Edits to a minibinder against Escherichia coli RepA

The target was the replication protein RepA from Escherichia coli.

Target sequence: MDMRVLRLIKRSPMALDIYCWATYRVSYLKRGTIIPWLGLMEQMGSNYSDVRDFRRRFNDGLEKVQRAWPGLDATPTDKGLLIKPGAPQVPRRKKYRTEGY

Starting binder sequence: MTEEERIKELEEFEQMIKQMIRKAIRRLERIERNGGGDPTREIIEFMRFKKKILMEFARELKQMAKEFQ

Co-folded model of the target and the binder:
């Protein structure tokens, strides 16, 4: 796992949840689709009483994920999260060991 | 950041991940008690995937902390 990803999303359980969900969902995505906010909230197991509060928290977390994973093609819309197939890679740059660099 | 600070940071992150794993397990147990359905199956598949990924992260964080010692 890329340390850049870990540093950008550390101490944000929401961002890590989004990272895991996006990795899973993009793995079988064939074309762009909009996932309604209520369905996304249910799938992620969030305990928000108001979908608008979930949406706000999700968008904040998504911003952190996208800084670490620029190829993630996910866009919040009024209807839901527009997610498209792209280059859905687990970001990897270098090994975690520092060997004189 | 010092190596001590990096080790502490990795350990704190590992603890957060362990808490998320515990929550995922509890959710899987609740879903199994309530019975299955089509939306439940996709949720179960995602939750199992999330648990697997989080366990891999926890192992990597522990290894990285050991390498800084």
């Amino acid at each position: 796992m890329d340390m850049r990803v870990l540093r950008l999303i550390k101490r944000s359980p929401m961002a890590l949840d989004i990272y895991c969900w996006a990795t899973y969902r993009v793995s079988y995505l064939k074309r762009g689709t909009i996932i309604p906010w209520l369905g996304l909230m249910e799938q992620m197991g969030s305990n928000y009483s108001d979908v608008r509060d979930f949406r706000r928290r999700f968008n904040d977390g998504l911003e952190k994920v996208q800084r670490a994973w620029p190829g993630l093609d996910a866009t919040p819309t009024d209807k839901g999260l527009l997610i498209k197939p792209g280059a859905p890679q687990v970001p990897r740059r270098k090994k975690y060991r520092t060997e004189g660099y | 950041m010092t190596e001590e600070e990096r080790i502490k940071e990795l350990e704190e992150f590992e603890q957060m991940i362990k808490q998320m794993i515990r929550k995922a397990i509890r959710r899987l147990e609740r879903i199994e008690r309530n019975g299955g359905g089509d939306p439940t199956r996709e949720i179960i598949e995602f939750m199992r995937f999330k648990k697997k990924i989080l366990m891999e992260f926890a192992r990597e964080l522990k290894q990285m902390a050991k390498e800084f010692q």

All structures here were modelled, and every gain, loss or tie was computed rather than measured.

1. The first mutant combined R27Q, F49W, L54V and M64Y. In the parent, R27 on helix 1 hydrogen-bonded to the backbone of target E42 and Q43. On helix 2, F49 lay against target T23 and Y24, L54 against target L16 and C20, and M64 against target M3 and L6. The set was expected to reduce affinity greatly and was dropped. The mutant could not be placed reliably on the target, so no single edit could be blamed.

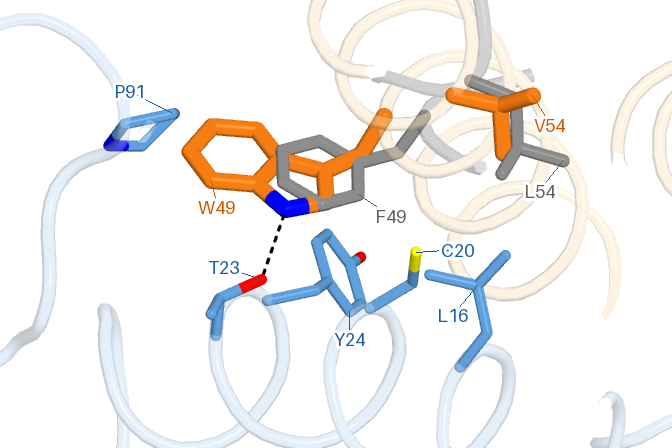
F49W and L54V near target L16, C20, T23 and Y24, with old side chains in gray, new ones in orange and target residues in blue. In every panel, a dashed line is a polar contact in that particular model; the text follows the consensus of the predictions, so the two can differ.

2. M16F, R27K, F49I and E67K were made together. Binder M16, on helix 1, had covered target R11, S12 and P13, R27 and F49 had the contacts just described, and E67 had no stable partner. The mutant was inferior by the score and was discarded. Its position on the target was uncertain, leaving the cause unresolved.

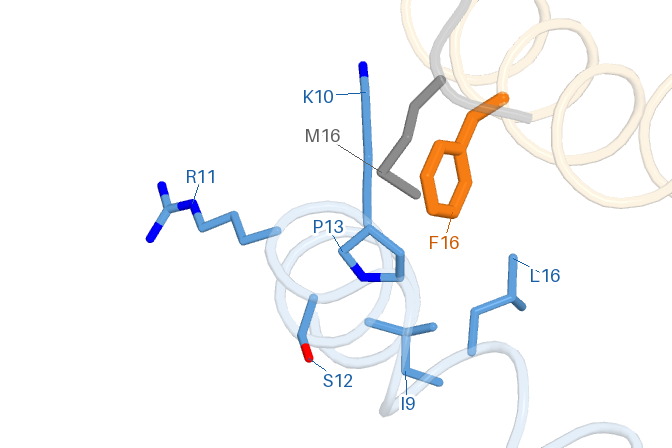
M16F beside target R11, S12 and P13.

3. P39T altered a loop residue that had made no lasting contact with the target. It was predicted to improve binding, and the mutant became the parent. T39 only grazed target E42, while binder E9 stopped packing against target K10. These contacts did not explain the gain, although removing proline's rigid ring may have let the loop settle more comfortably.

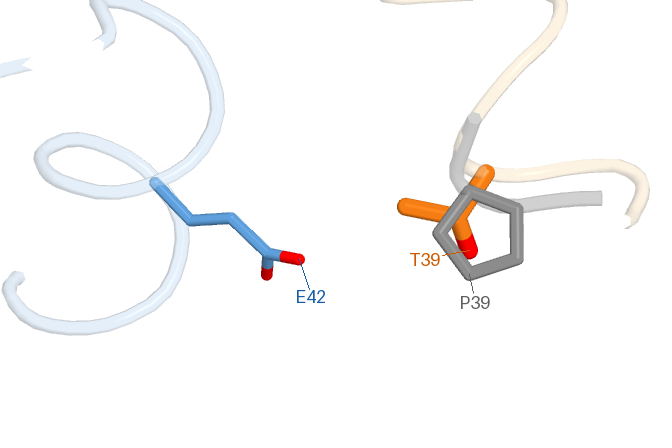
P39T near target E42.

4. E42P replaced a glutamate on binder helix 2 that had hydrogen-bonded to target Y28. Predicted binding was essentially unchanged, and the parent was retained. P42 formed a backbone hydrogen bond to target Q43, and binder F46 gained contact with target Q43 and M44. The bond to target Y28 was apparently dispensable, or was offset by these additions.

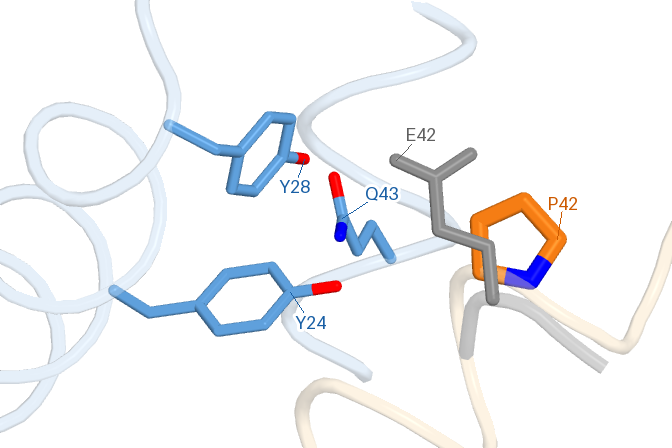
E42P with target Y24, Y28 and Q43.

5. E45Y, K50Y, I53V and M64L all fell on helix 2. E45 had hydrogen-bonded to target Y24, K50 had formed a salt bridge with target D17, K50 and I53 had both touched target C20, and M64 had met target M3. Together the edits were predicted to impair binding, and none was kept. Y45 still leaned on target Y24 but made no hydrogen bond, and Y50 offered target D17 a neutral hydrogen bond in place of a charge pair. V53 and L64 kept their partners, while binder F46 lost target C20. Weaker polar pairing was a plausible but unisolated cause.

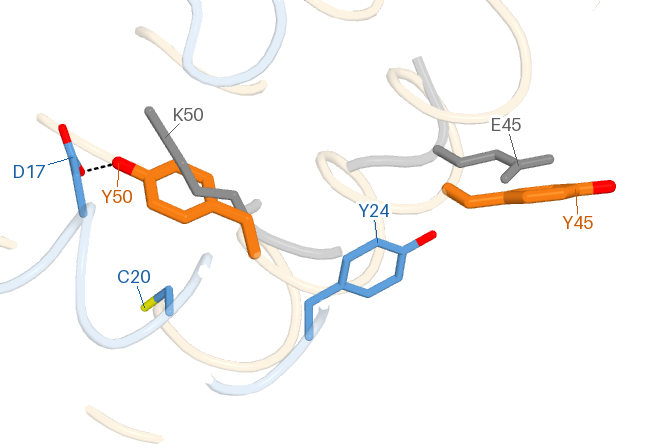
K50Y and E45Y with target D17, C20 and Y24.

6. This mutant carried M16G, E45N, L54I and E60D. The old residues had contacted target R11 and P13 (M16), Y24 (E45), L16 and C20 (L54), and M1, including its backbone (E60). It was far inferior by the score, and the parent stood. No dependable complex emerged. Glycine removes a packing surface and destabilises helices, and the shorter polar side chains may have fallen short of their partners, but these effects could not be separated.

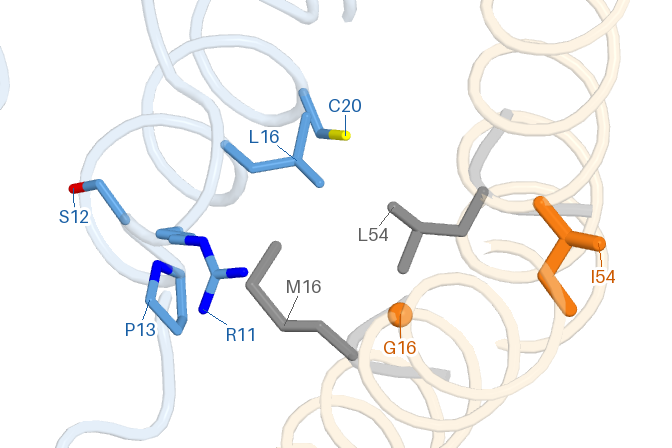
M16G and L54I, laid onto the parent's pose, near target R11, P13, L16 and C20.

7. I53L exchanged one isomer for another at a helix 2 position resting on target C20. The edit was expected to enhance affinity and was carried forward. L53 kept the same partner, and farther along the helix, binder E67 gained a salt bridge with target R97. Leucine branches farther from the backbone and suits helices better than isoleucine, which may have eased the fit against the target.

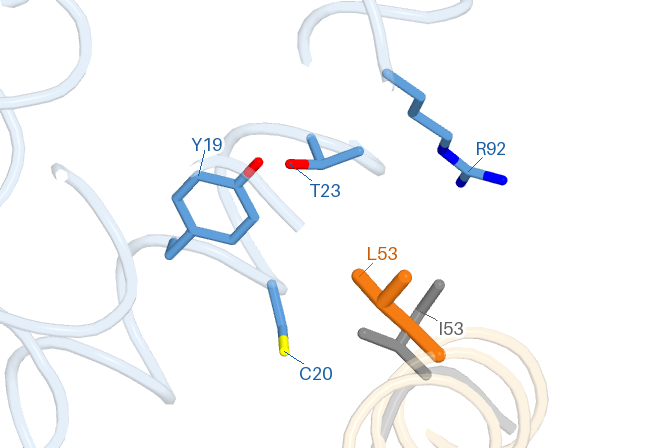
I53L with target Y19, C20 and T23.

8. K23R and R27Y on helix 1 were combined with L61I and F68L on helix 2. K23 had lacked a stable partner, R27 had bonded to the backbone of target E42 and Q43 and lain on target G45, L61 had touched target L6, and F68 had touched target Y101. The mutant was superior by the score, and all four edits entered the parent. Y27 retained the bond to target E42 and the packing on target G45, R23 brushed target P13, I61 stayed on target L6, and L68 had no lasting contact. Binder M16, F46 and M47 gained target S12, Q43 and M44, respectively, while binder F13 lost target I9 and the new E67 salt bridge disappeared. Closer packing around target Q43 to G45 may have helped, though no edit could be credited alone.

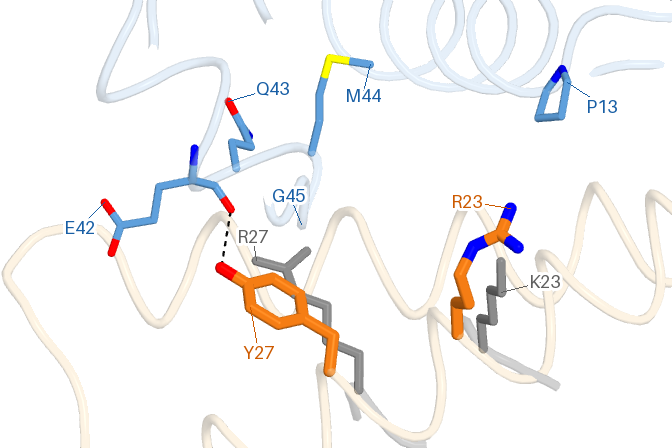
R27Y and K23R with target P13 and E42 to G45.

9. E9D shortened an acidic residue on helix 1 that had formed salt bridges with target K10 and R11. The mutant was level with the parent by the score and was not adopted. D9 preserved both bridges and added a hydrogen bond to target Y101, suggesting that either acid could serve this basic patch.

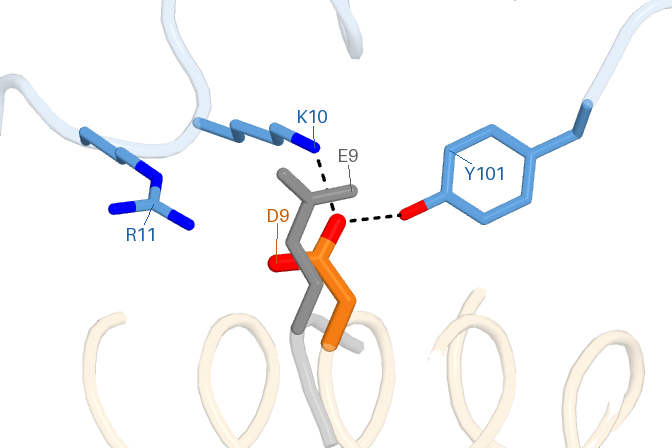
E9D with target K10, R11 and Y101.

10. M47R, M55L, E60Y and I61L were introduced on helix 2. M47 had packed against target M44, E60 had bonded to the backbone of target M1, I61 had touched target L6, and M55 had no regular partner. The combination was predicted to impair binding severely and was rejected. No trustworthy binding geometry was obtained. Since leucine had occupied position 61 in earlier parents, the charge placed beside target M44 and the bulky replacement of E60 seemed likelier causes.

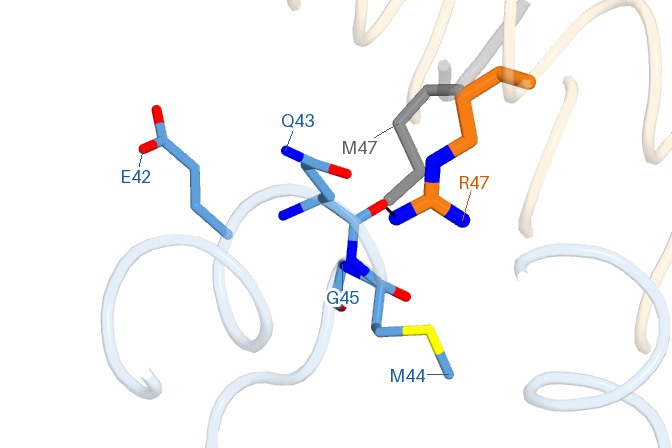
M47R near target E42, Q43, M44 and G45.

11. F57W enlarged the helix 2 ring that sat among target M1, L16 and Y19. It was expected to reduce affinity, so phenylalanine stayed. W57 kept all three partners and added target C20, and binder E42 gained a salt bridge with target R25, but binder Y27 lost its bond to the backbone of target E42. The larger ring may have shifted the whole binder, so that new contacts came at the expense of fit elsewhere.

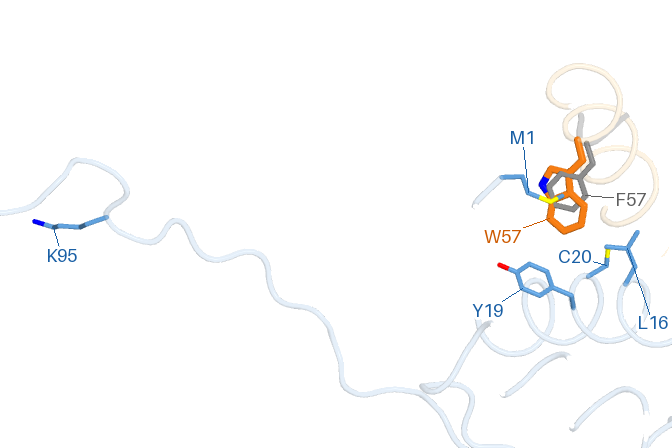
F57W with target M1, L16, Y19 and C20.

12. Y27F removed the hydroxyl from the binder residue that bonded to the backbone of target E42 and lay on target G45. This edit was predicted to impair binding and was not kept. F27 made no sustained contact, and binder F46 and M47 lost target Q43 and M44, although L53 gained target T23. The hydroxyl probably anchored the ring and, with it, this edge of the interface.

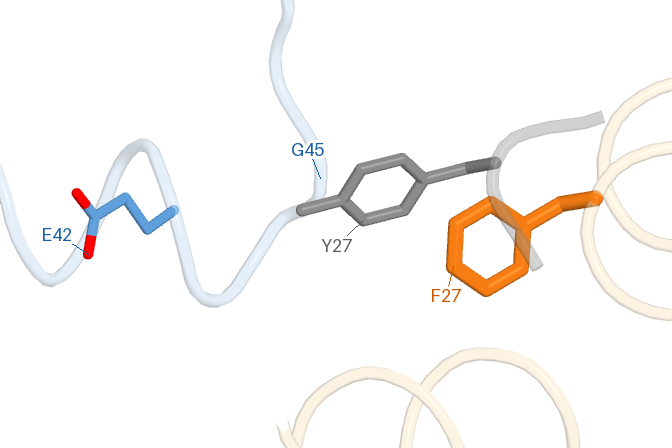
Y27F near target E42 and G45.

13. R6E accompanied three edits to phenylalanines, F13Y, F46H and F57L. R6 had no fixed partner, whereas F13 had touched target M1, L6, K10 and L16, F46 target C20, W21, Y24 and Q43, and F57 target M1, L16 and Y19. The mutant proved inferior by the score and was set aside. E6 paired with target R7, and H46 bonded to the backbone of target Q43 but lost target C20. Y13 kept only target L6 and K10, L57 touched only target L6 and L16, and binder E60 lost its bond to target M1. The new polar contacts seemingly could not repay the thinner hydrophobic packing.

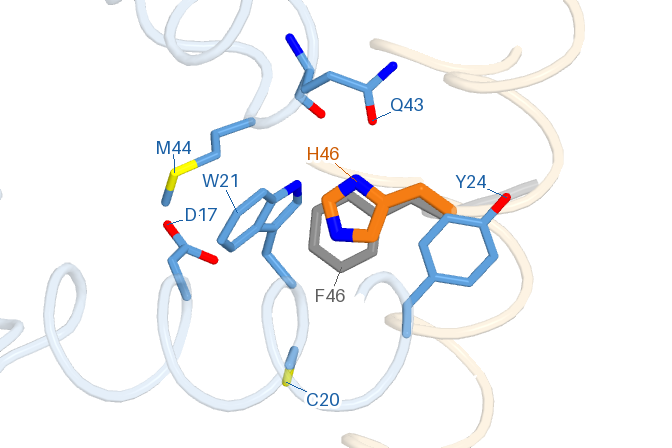
F46H with target C20, W21, Y24 and Q43.

14. M20S changed a helix 1 residue that had spanned target P13, L16 and D17. Affinity was expected to be reduced, and methionine was retained. S20 made only glancing contact with target L16 and D17. Binder M16 moved onto target L16, but I17 lost that contact and F46 lost target Q43. The small polar side chain probably left a gap over a largely nonpolar surface.

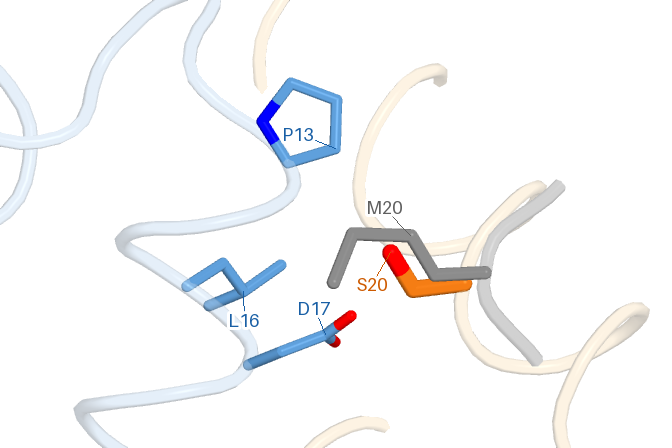
M20S with target P13, L16 and D17.

15. I43E was made on helix 2, where isoleucine had packed against target E42 and Q43. It was expected to reduce affinity sharply and was discarded. E43 touched only target Q43, binder Y27 lost both its hydrogen bond and its packing, and F46 lost target Q43. Repulsion from the acidic target E42, together with the loss of a nonpolar surface, likely loosened this region.

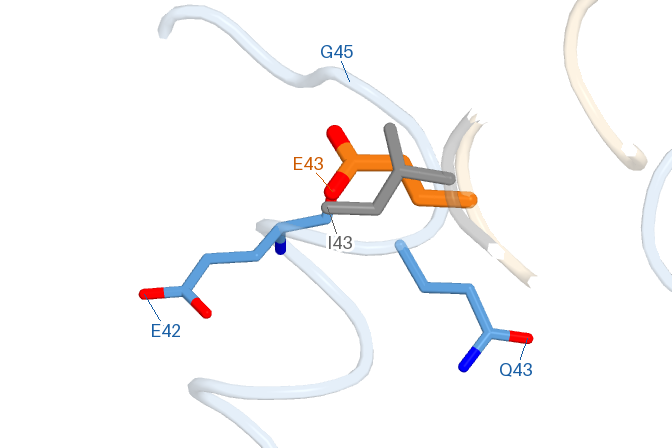
I43E with target E42, Q43 and G45.

16. R6G, E42Y, F49E and L53E were applied together. In the binder, R6 had been free of stable contacts, E42 had skimmed target Y24 and Q43, F49 had covered target T23 and Y24, and L53 had rested on target C20. Binding was predicted to be heavily impaired, and the parent remained. The mutant had no well-defined placement. Burying two carboxylates where hydrophobic residues had packed would be costly, though neither edit was tested alone.

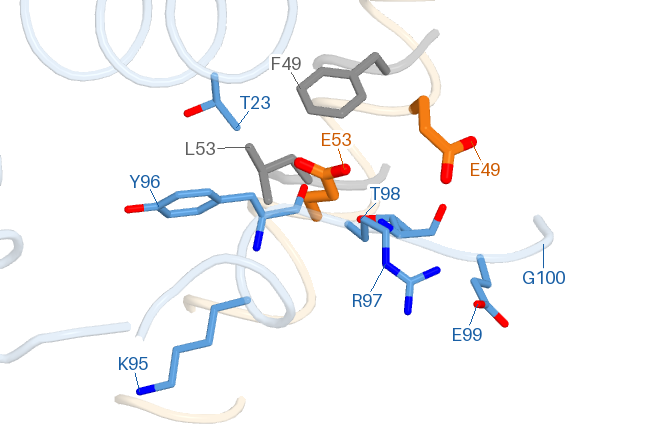
L53E and F49E, laid onto the parent's pose, near target T23 and K95 to G100.

17. This mutant contained R6E, M47S, K52R and F57I. Neither R6 nor K52 had consistently touched the target, while M47 had met target M44 and F57 had met target M1, L16 and Y19. The score rated it inferior, and it was dropped. E6, S47 and R52 had no stable partners and I57 reached only target M1, although binder L53 gained target T23. The two smaller side chains, at 47 and 57, were the probable source of the loss.

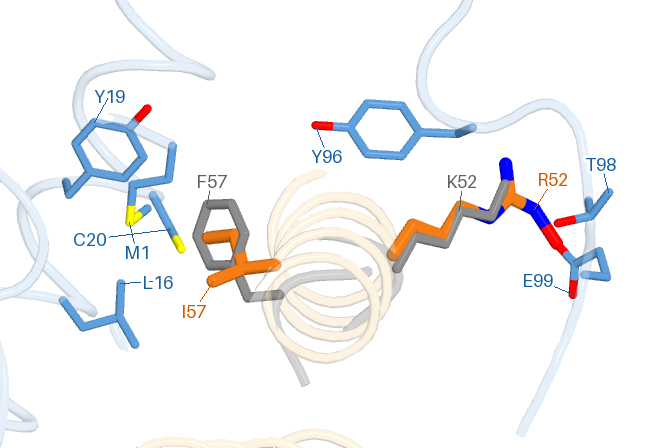
F57I and K52R with target M1, L16, Y19 and Y96.

18. K51V edited a helix 2 residue with no persistent target contact. No appreciable change in affinity was expected, and lysine was kept. V51 likewise found no partner, consistent with a position that contributed little to the interface.

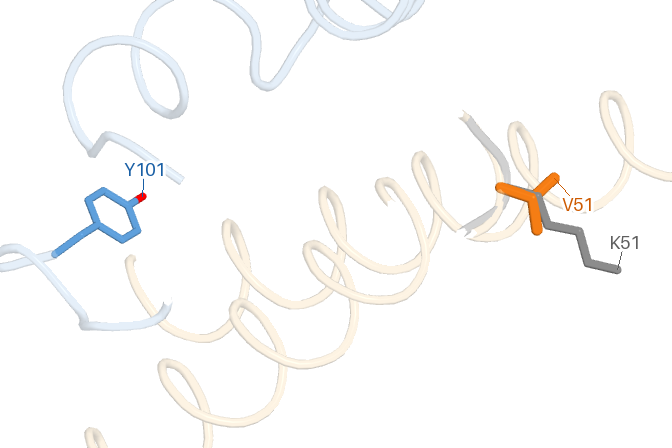
K51V with target Y101.

19. Y27H put a smaller polar ring in place of the tyrosine that engaged the backbone of target E42 and lay on target G45. The mutant was predicted to impair binding and was not adopted. H27 still packed on target G45 but made no hydrogen bond. Histidine can donate one, so it probably lacked the reach or orientation needed.

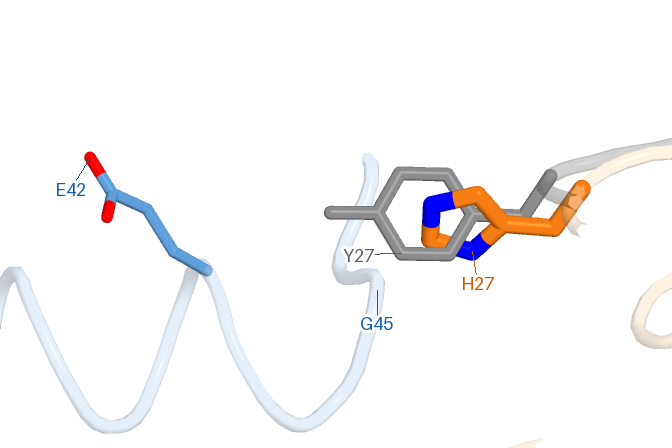
Y27H near target E42 and G45.

The best design overall was mutant 8, which carried K23R, R27Y, P39T, I53L, L61I and F68L. It was far superior to the starting design by the score, and its interface was modelled with confidence.

Final binder sequence: MTEEERIKELEEFEQMIKQMIRRAIRYLERIERNGGGDTTREIIEFMRFKKKLLMEFAREIKQMAKELQ

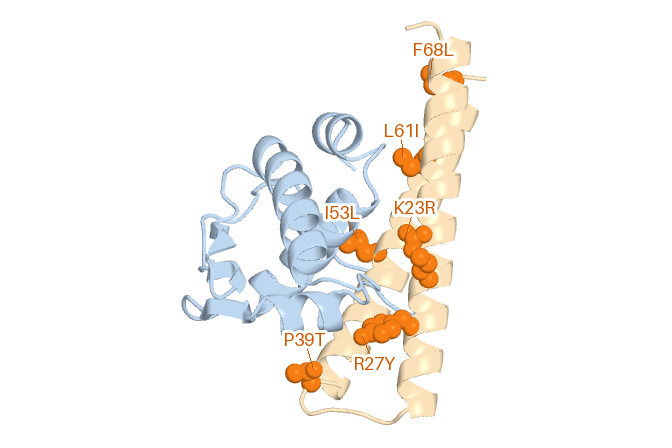
The final complex, with the target in pale blue, the binder in pale orange and side chains that differ from the start as orange spheres.

The predictions favored a broad hydrophobic face over target M1, L6, P13, L16, Y19, C20 and Y24, supplied mainly by binder F13, M16, M20, F46, F49, L53, L54 and F57. Single edits supported methionine over serine at 20, leucine over isoleucine at 53, and phenylalanine over tryptophan at 57. Evidence for the other positions came only from modelled contacts and combined edits.

Beside target E42 to G45, the predictions favored a nonpolar binder residue at 43 and a long hydrogen-bond donor at 27, where tyrosine reached the target backbone and phenylalanine and histidine did not. Binder M47 added packing on target M44. The favored design also held an acid at 9 for target K10 and R11, lysine at 50 for target D17, and glutamates at 45 and 60 for target Y24 and the backbone of target M1. Threonine was preferred to proline at binder position 39, while positions 42 and 51 each tolerated an edit.

On these predictions, a binder should avoid an acid next to target E42, charged or small polar residues in the hydrophobic face, extra bulk at 57, and loss of the hydrogen bond from 27.